User: The target is bacterial dTDP-4-dehydrorhamnose 3,5-epimerase.

Target sequence: MNVHVTPLEGVVLVAPKVFGDARGFFLETFQAQRYKETGIHAPFVQDNHSRSARGVLRGLHYQIERPQGKLVMVTKGAVFDVTVDIRRNSPTFGQWFGAELNDENHHQLYVPPGFAHGFCVLSDQADFIYKCTEYYTPELERSIIWNDPDIAIVWPLKAPSLSARDAQAPRLKDVPPADLF

Starting binder: MTVEELLREIVERTDDPIERGFLAYEAIKERLPSLDGRIDAMDAHRDVLREFGISAFVFGSRAR

Predicted starting complex, target first:
């Protein structure tokens, strides 16, 4: 298992060991003892699964009051996954890190509490799985607009398919400070 | 220099996927000053980036 530190504090890219032959592959997608050494803060209390079509973009999302850490991965297909630092006193506030997560590289990204998260689907279909350190609480969920010109995320697609909420989300500069970290 | 030649140089320089992504993104920023141009380049070259194992990319400006 290889762990890569990113420029964003606590955001790490995990490359699990993959065992494979002509029949297929096996990997541990989480193992509490081994993962504790990566800086990933367990325990995880909720796991979610979504399936989305090519060109779908979900994000940027976060949860106030009870912020979530997320360990994200793709079990089928490919996504471009983005994490944005929204901690107001951080030296990297408003900066982003992106990575392609797919069913060939099996990479995982850990998104700590205090970061907003989103992804866009690059394959015809993507199965996106993630583990959360805090329960999903819909009334506490907040969004930042995916194409914020100040964050300037270089998404590898131009015309995403978005929910109404994600399409109408505010720019980071317009989010009330009480809704940031 | 073609995109493939640039990516080959980056891959030969380092095995670290984070560093590869930094080098690729810095090269894109140097050549393409606009955000739209950078998005176009990422969109146009995503498959070749994947073939070269360049999956990690790189921060934007602060939101101030």

Model: Every structure and outcome here is computed rather than measured.

User: I'm considering ordering S to D at position 55 with V to I at position 58. S55 pairs backbones with target E100; V58 grazes target W96, F97 and G98. Is predicted binding better or worse?

Model: Better; predicted binding improves, making this the baseline. I58 packs against target F97 and A99, while D55 brushes target N105 and H107. The pose shifts, and binder R46 gains a salt bridge to target E100. Added hydrophobic packing may help, though neither edit is isolated.

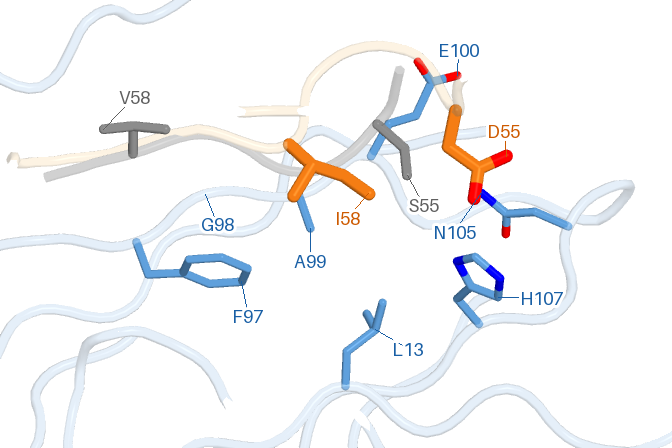
S to D at position 55 and V to I at position 58, old side chains gray and new orange, with target F97, A99 and E100 in blue. Dashes in these pictures mark polar contacts in a single prediction; the discussion ignores those that don't recur across predictions.

User: Is F to T at position 57 with A to G at position 63 predicted to be worse? F57 contacts target F80 and pairs backbones with target E100; A63 skims target Q95.

Model: Yes, far worse. No reliable pose emerges. Losing aromatic packing is a plausible cause, but glycine's flexibility could contribute.

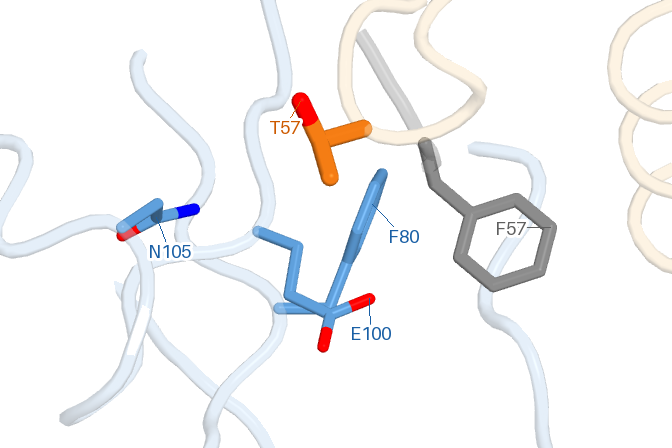
F to T at position 57, near target F80 and E100.

User: Report the expected outcome of L to M at position 35 with G to L at position 37. L35 grazes target V154; G37 has no steady contact.

Model: Likely greatly impaired, with no dependable placement. The contacts don't explain it, though the loop may need glycine's backbone freedom.

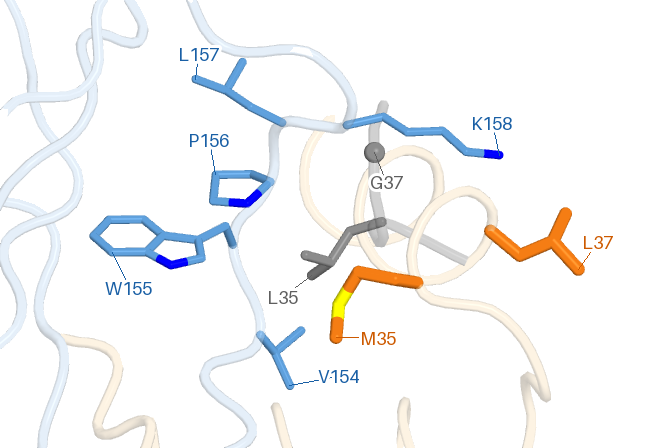
L to M at position 35 and G to L at position 37, overlaid on the earlier pose near target V154 through K158.

User: Should I prioritize R to L at position 46 with A to P at position 63? R46 forms the salt bridge to target E100; A63 skims target Q95.

Model: No, predicted binding falls. L46 rests against target L122, and P63 still skims target Q95. Hydrophobic contact probably cannot replace the charge pair, although proline may also cost something.

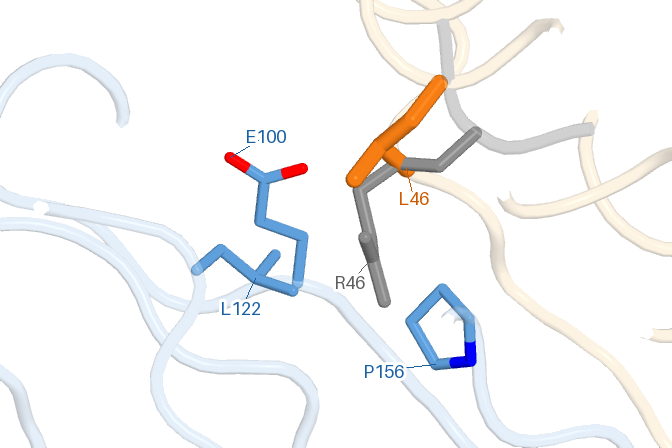
R to L at position 46, overlaid near target E100 and L122.

User: Tighter or looser predicted binding after L to Q at position 35 and D to N at position 43? L35 grazes target V154; D43 has no steady partner.

Model: Tighter in the model, and both edits join the baseline. Q35 packs against target V154, and N43 lightly touches target P156. Closer packing or removing a charge beside this nonpolar patch could explain it.

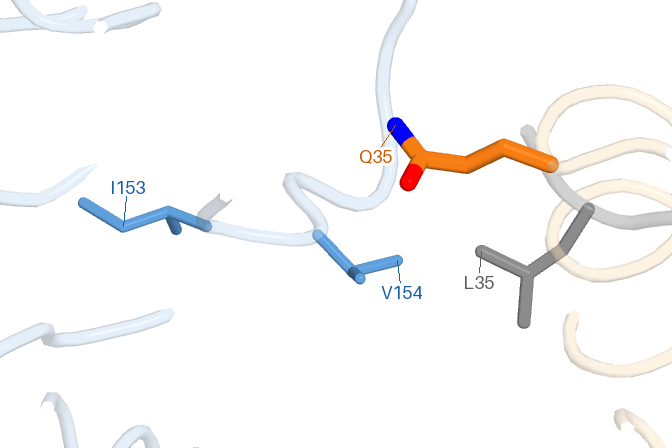
L to Q at position 35, overlaid near target I153 and V154.

User: Rate A to T at position 56: helps, hurts, or neutral? A56 makes no consistent target contact.

Model: It hurts predicted binding. T56 only brushes target E100 and N105. Its branched side chain may suit this loop poorly, but the contacts don't settle why.

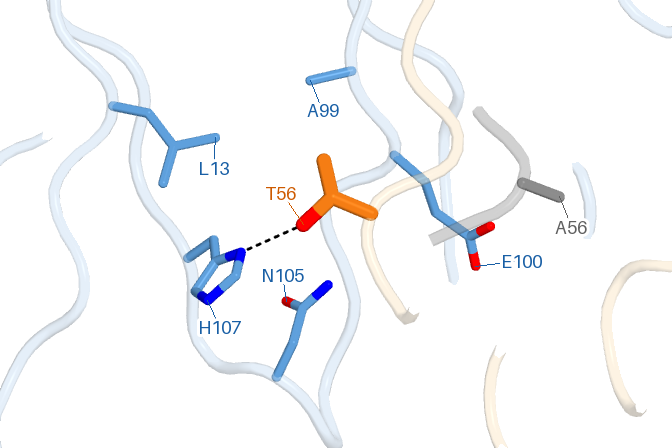
A to T at position 56, overlaid near target E100 and N105.

User: I might order P to T at position 17 with G to M at position 60. P17 rests on target H4; G60 grazes target W96 and F97. Better or worse than the baseline?

Model: Better; modelled binding improves, and both are kept. T17 hydrogen-bonds to target H107, and M60 packs against target P7 and F97. Binder I18 trades target T6 and F97 for V14, A15 and H107. Either the hydrogen bond or the added nonpolar coverage could be responsible.

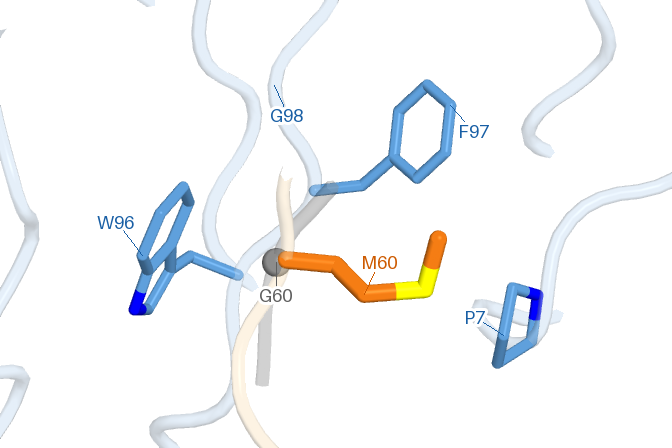
G to M at position 60, near target P7 and F97.

User: Is D to Q at position 16 with N to F at position 43 expected to be worse? D16 hydrogen-bonds to target N2 and H4, and N43 now to the backbone of target P156.

Model: Yes, much worse, with no trustworthy pose. Phenylalanine's side chain cannot donate that hydrogen bond, and glutamine changes both reach and charge; either might matter.

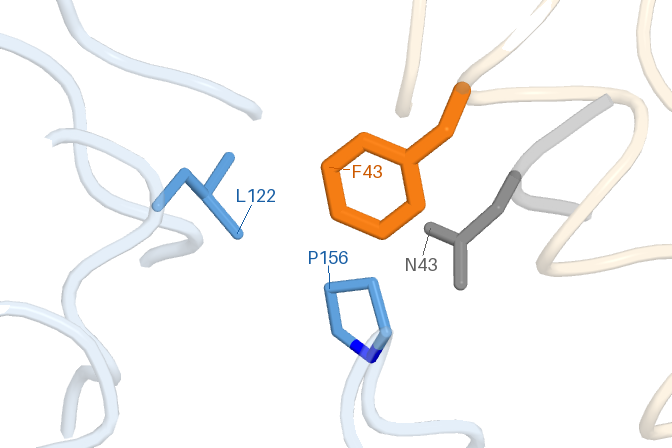
N to F at position 43, near target L122 and P156.

User: Give the expected outcome of D to A at position 16 with M to E at position 60. D16 bonds to target N2 and H4; M60 covers target P7 and F97.

Model: Likely severely impaired; the binder's placement is uncertain. Alanine gives up side-chain hydrogen bonding and glutamate brings charge to a hydrophobic patch, both plausible penalties.

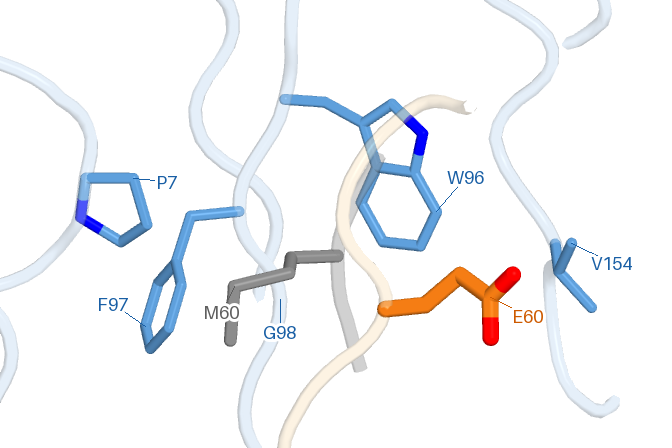
M to E at position 60, near target P7 and F97.

User: Does D to V at position 16 with D to L at position 55 deserve priority? D16 bonds to target N2 and H4; D55 touches target N105 and hydrogen-bonds to it through its backbone.

Model: No, computed binding falls sharply. Neither new residue holds a contact, and binder T17 and I18 lose target H107. These loop sites may prefer polar side chains, though the edits' effects cannot be separated.

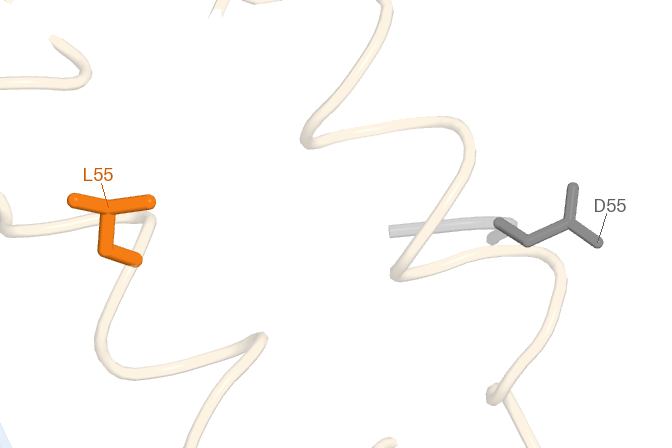
D to L at position 55, overlaid with no target residue close enough to draw.

User: Tighter or looser in the model after M to L at position 42? M42, in the third helix, contacts target V154.

Model: Predicted binding is looser. L42 has no steady contact, and binder T17 switches from target H107 to H4. Methionine's longer, flexible chain probably reaches a surface that branched leucine cannot.

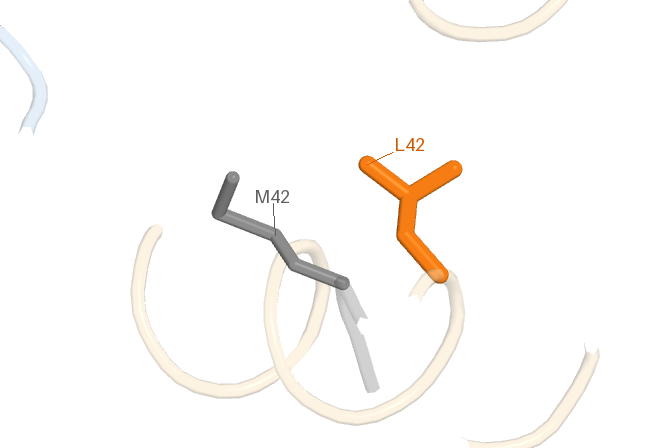
M to L at position 42, overlaid with no target residue within drawing range.

User: Does I to V at position 39 help, hurt, or do neither? I39, in the same helix, lies against target P156, L157 and K158.

Model: It helps predicted binding and enters the baseline. V39 keeps those partners. Binder R46 gains packing with target L122, and binder F57 with target E100 and P156, while binder F22 and F59 lose target T6 and V154, respectively. The smaller side chain may let the helix settle better.

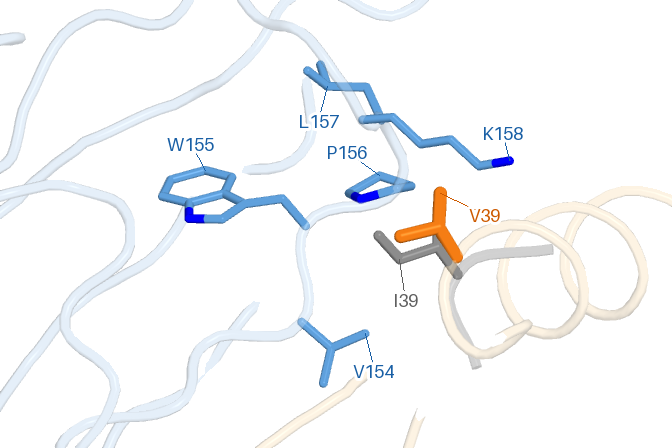
I to V at position 39, near target P156, L157 and K158.

User: I'm weighing T to P at position 17 with S to Q at position 61. T17 bonds to target H107; S61 contacts target Q95 and bonds to target W96 through backbone and side chain. Better or worse?

Model: Far worse; predicted binding drops. P17 returns to target H4, giving up the H107 bond. Q61 still touches and hydrogen-bonds to target W96, but the backbone pairing disappears. Either loss could contribute.

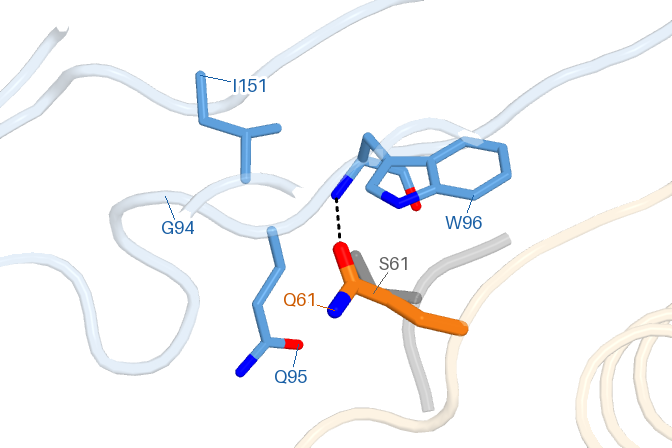
S to Q at position 61, near target Q95 and W96.

User: Is R to E at position 13 with M to L at position 42 predicted to be worse? R13, in the first helix, lacks steady target contact; M42 now meets target F80, V154 and P156.

Model: Yes, by a wide margin, and no convincing pose appears. Leucine alone hurts an earlier baseline, and the charge reversal may add an indirect penalty.

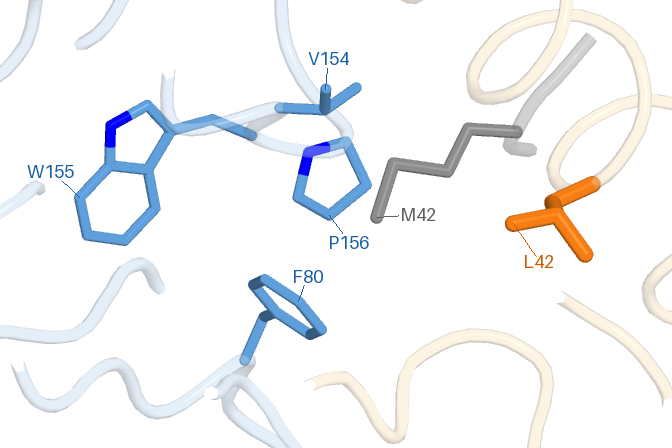
M to L at position 42, overlaid on the earlier pose near target F80, V154 and P156.

User: What is expected from M to L at position 42 with S to Q at position 61? M42 contacts target F80, V154 and P156; S61 engages target Q95 and W96.

Model: Likely heavily impaired binding. L42 holds no contact, Q61 merely grazes target Q95, and binder D40 loses its salt bridge to target K158. Both the helix and the strand's end seem disturbed.

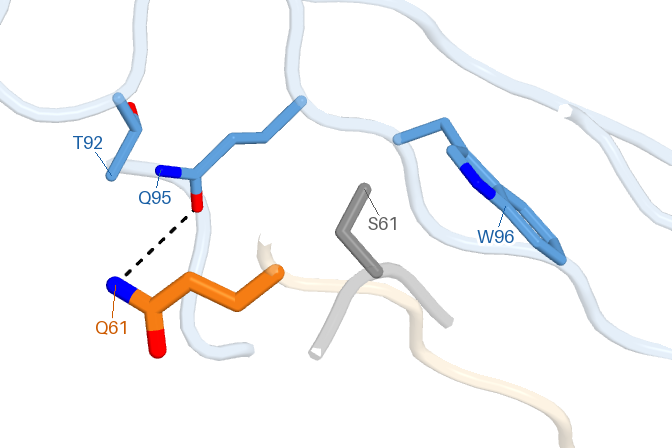
S to Q at position 61, near target T92, Q95 and W96.

User: Which design is best overall?

Model: The baseline reached with I to V at position 39, which also carries T17, Q35, N43, D55, I58 and M60. It is predicted to bind far better than the start, with a confidently modelled interface.

Its sequence: MTVEELLREIVERTDDTIERGFLAYEAIKERLPSQDGRVDAMNAHRDVLREFGIDAFIFMSRAR

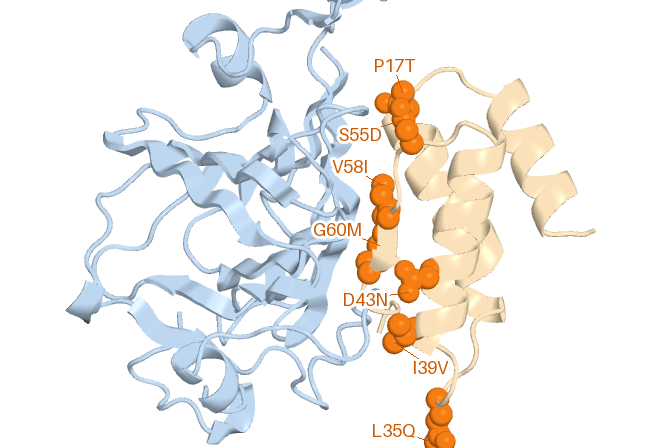
The whole final complex, target pale blue and binder pale orange, with side chains that differ from the start as orange spheres.

User: What does this target want from a binder?

Model: The predictions favor an extended segment in which binder F57, F59 and S61 pair backbones with target E100, G98 and W96. Hydrophobic side chains at binder positions 57 to 60 cover target P7, L13, F80, W96 and F97, followed by small, polar serine at 61.

In the binder's third helix, they favor compact V39, flexible M42 and hydrogen-bonding N43 around target P156, with binder D40, R46 and R50 meeting opposite charges on target K158, E100 and E104. Binder D16 and T17 supply hydrogen bonds to target N2, H4 and H107, beside the binder's nonpolar I18 and F22.

The clearest things to avoid are leucine at binder position 42 and threonine at 56. Paired edits also argue, less directly, against replacing binder D16, G37, N43, R46, F57 or S61, or putting a negative charge at 60.